# Minibinder mutations against Galdieria ribosomal RNA-processing protein 40

Target sequence: MIVESNDVFVFPGDKLFKLENGDNIRIGQGVVKRGDGLVALKPGYLHKDGNKIWIETAQKRYIPTVGDLVIGIIVDRSSDFYQVDVGGFSTALLPILAFEGATKRNRPHLSAGSAVYARVVSADRDSEPQLSCLLPGTQHSWVTGETIFGELSQGNLIHCSISLCRNILLGRNSVFTELGKYIPFEQATGMNGRIWVRSQSAGHIVLLSNLIICSENMTNDQLSAMIKSLVSKISTQTSTTTSV

Starting binder sequence: DDDDDDDDDEDDDDERKAIRERIEAFEEVLELLKEQLELLERSGDNDPWAKIIVELFIEALLELIEELRKRLRELDDDDDDDDDDDDDDDDDDD

The site on ribosomal RNA-processing protein 40 is a mostly helical surface running from A202 to T238, with M218 and T219 in a loop. The 94-residue binder meets it with two helices. Residues numbered above 200 are always the target's.

All structures and binding outcomes here come from computation, not measurement. Each variant is built on and compared with the baseline, the best design up to that point.

## L56I

L56I ranks level with the starting design, which remains the baseline. In binder helix 2, L56 lies against target K233 and I234. Isoleucine keeps both contacts and also reaches L230, but the added packing brings no evident gain.

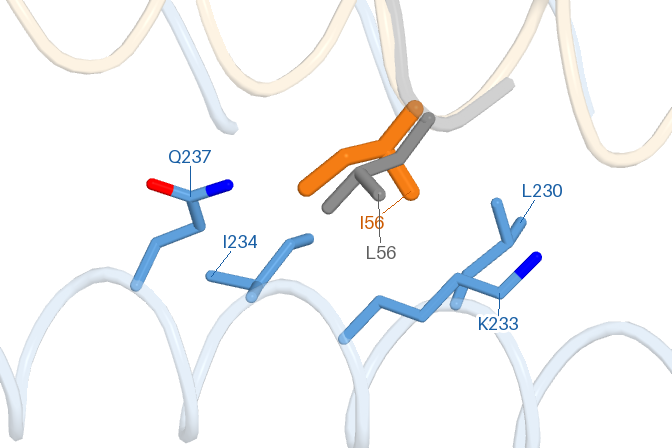
L56I beside target L230, K233, I234 and Q237, with the old side chain gray, the new one orange and target residues blue. Only one of the repeated predictions is pictured each time, with dashes for its possible hydrogen bonds; the text follows the consensus of the predictions, so the two can differ.

## R22Q

R22Q is a far better predicted binder and becomes the baseline. Arginine and glutamine at this helix 1 position both hydrogen-bond to the target's N217 backbone and to Q222, so the contacts do not explain the gain. A shorter, neutral side chain may simply suit these uncharged partners better.

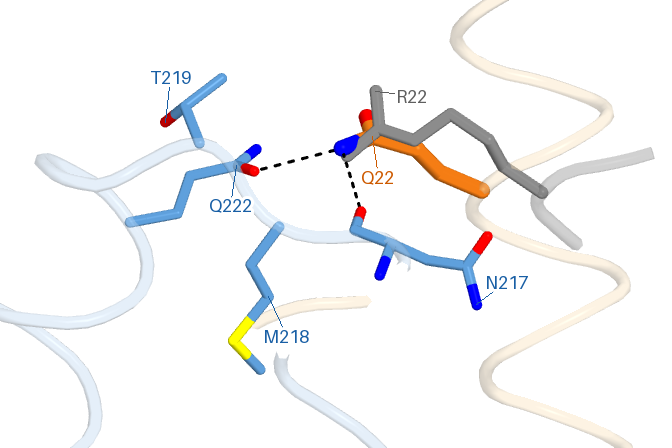
R22Q with target N217, M218, T219 and Q222.

## Q22A

Q22A ranks lower and is dropped. Alanine cannot make glutamine's hydrogen bonds and only grazes target N217. On helix 2, the salt bridges from E59 and E63 to target K233 also disappear, as does the packing of L61 on M226. This suggests that the polar contacts at position 22 help seat the whole binder.

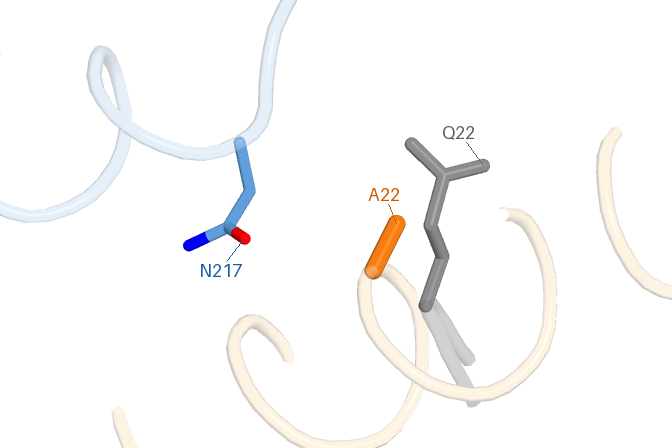
Q22A near target N217, with the old binder overlaid on the new pose.

## L33V and Q36L

Together, L33V and Q36L are computed to be strongly unfavorable. In the baseline, both helix 1 residues engage target N210, L33 by packing and Q36 by a hydrogen bond. The shorter V33 hardly reaches it, and the nonpolar L36 only brushes V206 and N210. Binder F57 also loses target L207. Leaving N210 without its polar partner is a plausible cost, but the mutations are not separated, and neither is kept.

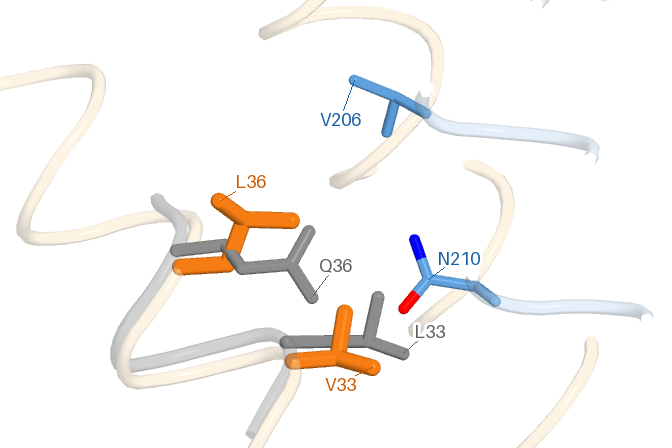
L33V and Q36L with target V206 and N210.

## L33F

With L33F, predicted binding is essentially unchanged, and the baseline stands. The ring keeps leucine's contact with target N210 and extends to C214, while binder V29 moves from C214 to I213. On helix 2, W49 gains target I234 and A60 loses L230. The extra bulk appears to redistribute packing without improving it.

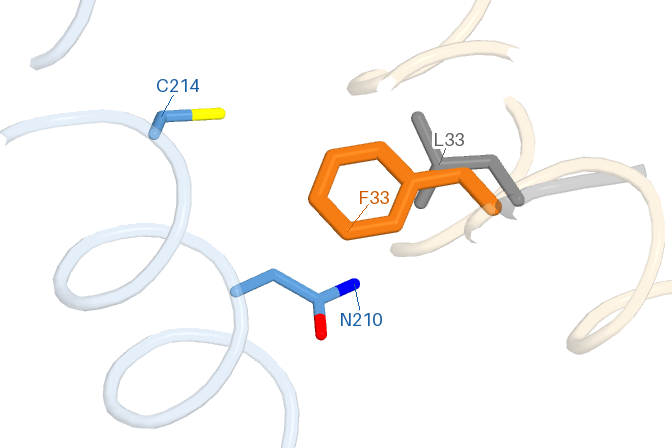
L33F with target N210 and C214, the old binder overlaid on the new pose.

## W49M

W49M ranks about the same as the baseline and is not adopted. Tryptophan in helix 2 rests on target Q237 and T238, whereas methionine makes only glancing contact with I234 and T238. The large ring therefore seems to contribute little at this edge of the site.

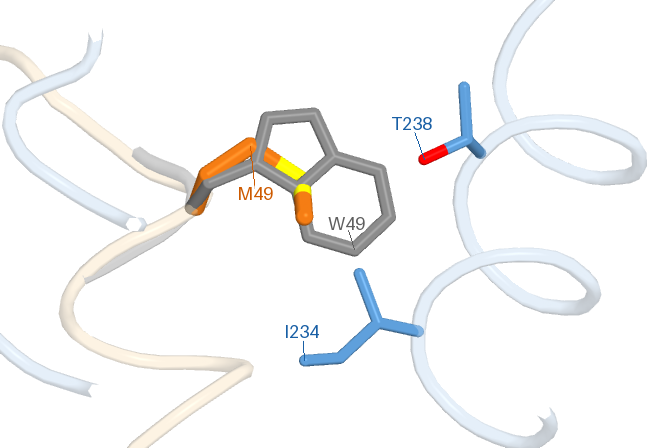
W49M with target I234 and T238, the old binder overlaid on the new pose.

## L33F and I53L

Combining L33F with I53L gives a poorer predicted binder, which is set aside. F33 again contacts target N210 and C214. In helix 2, I53 covers target G203, L207 and I234, but leucine, branched farther from the backbone, misses L207. Binder W49 also loses Q237. Since L33F alone is neutral, the decline points to I53L, at least alongside F33.

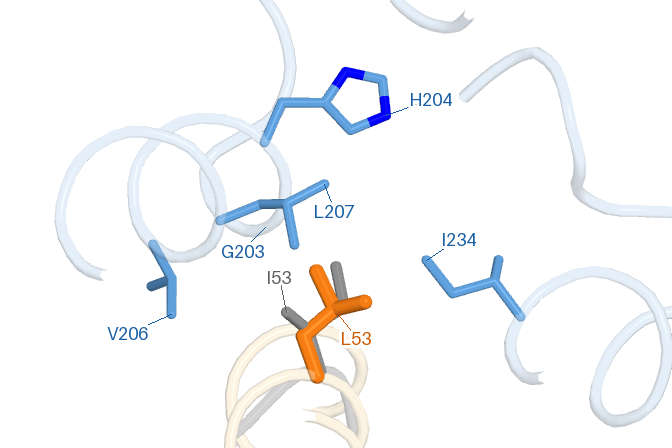
I53L with target G203, H204, V206, L207 and I234.

## D1S

D1S is computed to be neutral and is not kept. Neither aspartate nor serine makes a lasting target contact from the binder's N-terminal loop, consistent with this charge mattering little.

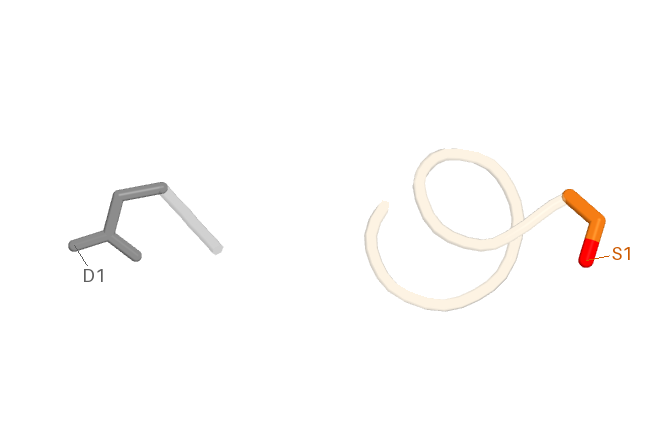
D1S, with the old binder overlaid on the new pose and no target residue close enough to show.

## E63P and L68H

The variant carrying E63P and L68H ranks far lower and is discarded. Proline removes the salt bridge from E63 to target K233 and, lacking a backbone NH, may distort helix 2. H68 only skims target Q222, as leucine does. The binder also loses the E59 salt bridge to K233 and the Q22 hydrogen bond to Q222, though W49 gains T241. Proline is the more obvious chemical suspect, but neither mutation is tested alone.

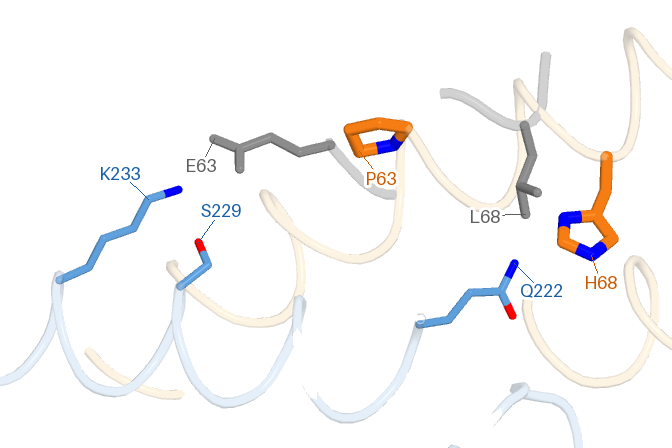
E63P and L68H with target Q222, S229 and K233.

## L56V and L64M

Pairing L56V with L64M leaves the ranking about where it is, so the baseline holds. The smaller V56 keeps target K233 but gives up I234. Farther along helix 2, methionine turns leucine's faint contact with M218 and Q222 into packing on both and on M226. Binder W49 loses Q237. The gains and losses may cancel, or each may be minor.

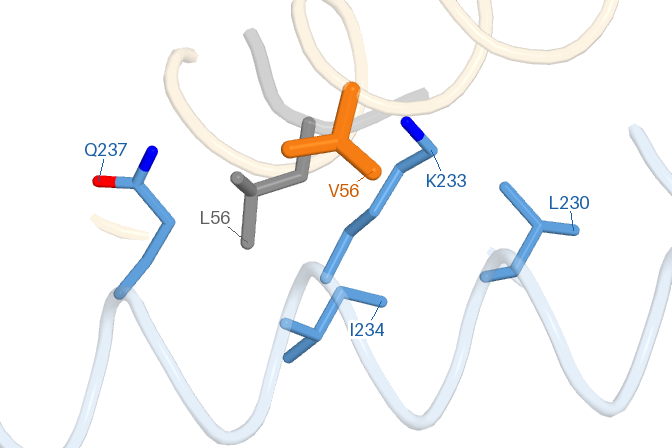
L56V with target L230, K233, I234 and Q237.

## F26Y

F26Y is a much poorer predicted binder and is not carried forward. F26 in helix 1 packs against target N217 and M218. With tyrosine the pose shifts, and the ring contacts M218 and Q222 instead. Binder Q22 loses its hydrogen bond to Q222, and A60 leaves M226. There may be no room for the added hydroxyl in the original arrangement.

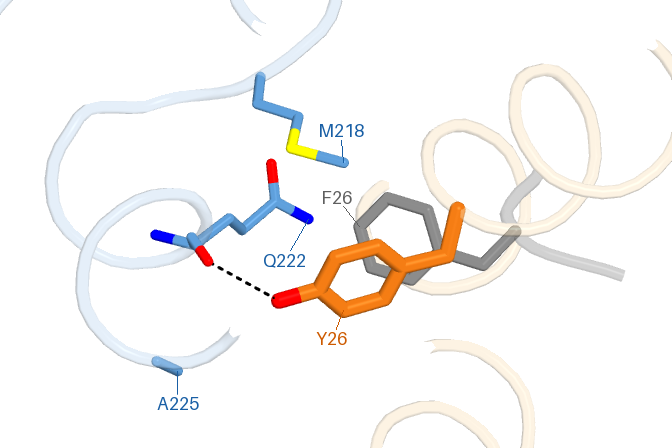
F26Y with target M218, Q222 and A225, the old binder overlaid on the new pose.

## V29N and L56I

V29N with L56I ranks higher, and both join R22Q in the new baseline. N29 in helix 1 lies against target C214, as valine does, and I56 retains leucine's contacts with K233 and I234, so the contacts offer no explanation. L56I alone is neutral on the starting design, which hints at a role for N29, whose amide could suit the polar target residues near C214. V29N is never tested alone, however, and the gain may need both mutations.

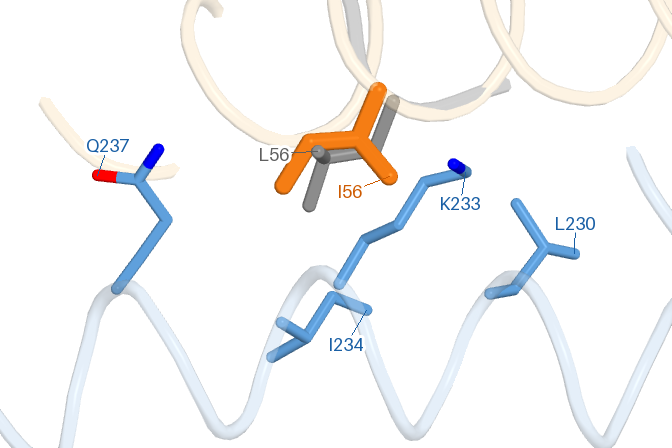
L56I with target L230, K233, I234 and Q237, the old binder overlaid on the new pose.

## D83G

D83G makes no appreciable difference to predicted binding and is left out. The position lies in the binder's acidic C-terminal tail, where neither residue stays in contact with the target.

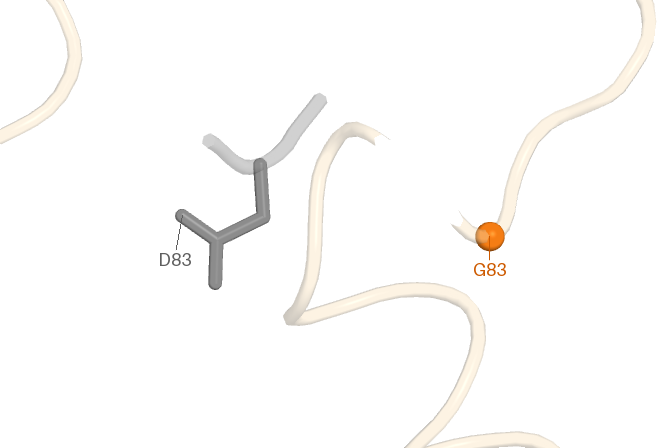
D83G, with the old binder overlaid on the new pose and no target residue within drawing range.

## F26L and L32F

F26L plus L32F is computed to be neutral, leaving the baseline in place. Leucine preserves phenylalanine's packing on target N217 and M218, suggesting that position 26 need not be aromatic. Also in helix 1, F32 just reaches target N210, where L32 has no stable contact. Binder N29 gains a hydrogen bond to N217 and L64 packs on M218, without a net benefit.

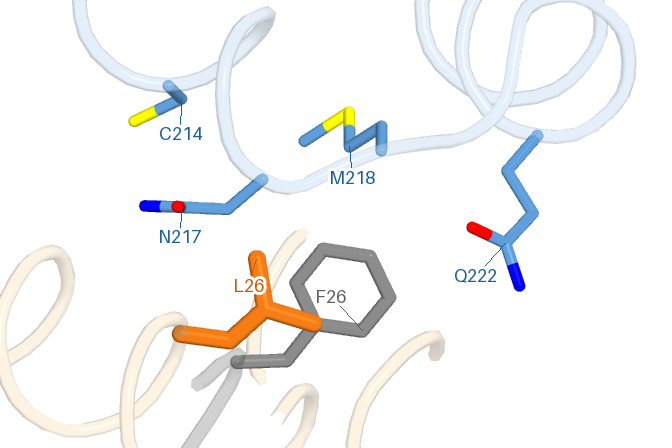
F26L with target C214, N217, M218 and Q222.

## L68Y

L68Y is computed to be unfavorable and is not retained. Leucine in helix 2 has only marginal contact with target Q222. Tyrosine hydrogen-bonds to it, but the bond from binder Q22 to Q222 is lost. The tyrosine appears to displace a more useful partner, and a new contact between W49 and target I234 does not compensate.

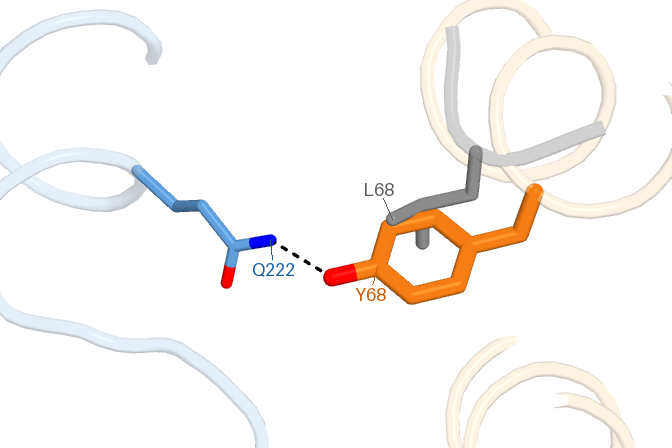
L68Y with target Q222.

## F57Y

With F57Y, the design ranks far lower. F57 in helix 2 sits in the largely hydrophobic center of the site, among target L207, N210, L211, C214, M226 and L230. Tyrosine adds a hydrogen bond to the N210 backbone but loses L207 and C214, and binder W49 loses Q237. The new bond probably cannot repay the disturbed packing and the cost of burying a hydroxyl, and F57 stays.

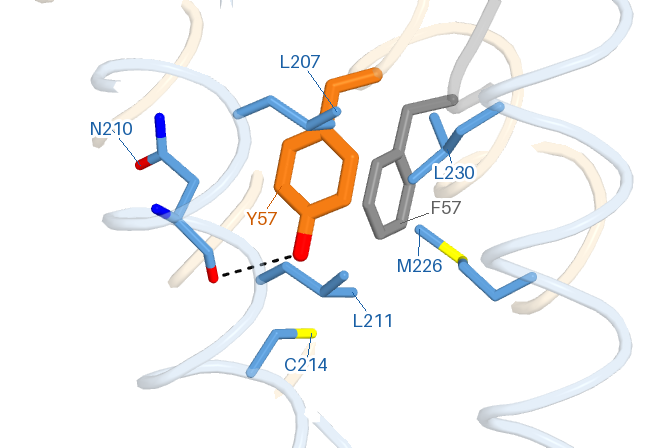
F57Y with target L207, N210, L211, C214, M226 and L230.

## Final design

The best design carries R22Q, V29N and L56I. It is a far better predicted binder than the starting design, and its interface is modelled with confidence.

Final binder sequence: DDDDDDDDDEDDDDERKAIREQIEAFEENLELLKEQLELLERSGDNDPWAKIIVEIFIEALLELIEELRKRLRELDDDDDDDDDDDDDDDDDDD

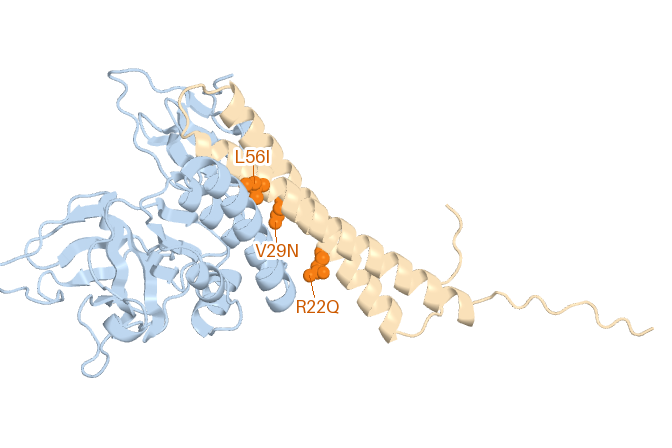
The final complex, with the target pale blue, the binder pale orange and the side chains that differ from the start as orange spheres.

## What the target wants

The predictions favor nonpolar packing at the center of the site, with phenylalanine at binder position 57 and isoleucine at 53. Both contact target L207, and every variant that loses either contact ranks lower. Position 26 needs to cover N217 and M218, and phenylalanine or leucine appears to serve.

Around this core, the predictions favor glutamine at 22 over arginine or alanine, hydrogen-bonded to the target's N217 backbone and Q222. Every variant that loses the Q222 bond ranks lower. N29 and I56 are favored as a pair. Evidence from combined or indirect changes also supports keeping Q36 and leucine or phenylalanine at 33 against target N210, and E59 and E63 against K233.

The predictions disfavor tyrosine at 26, 57 and 68, even where it adds a hydrogen bond, and suggest avoiding proline within helix 2. Position 49 tolerates methionine, and the mutations tried in the binder's tails have little computed effect.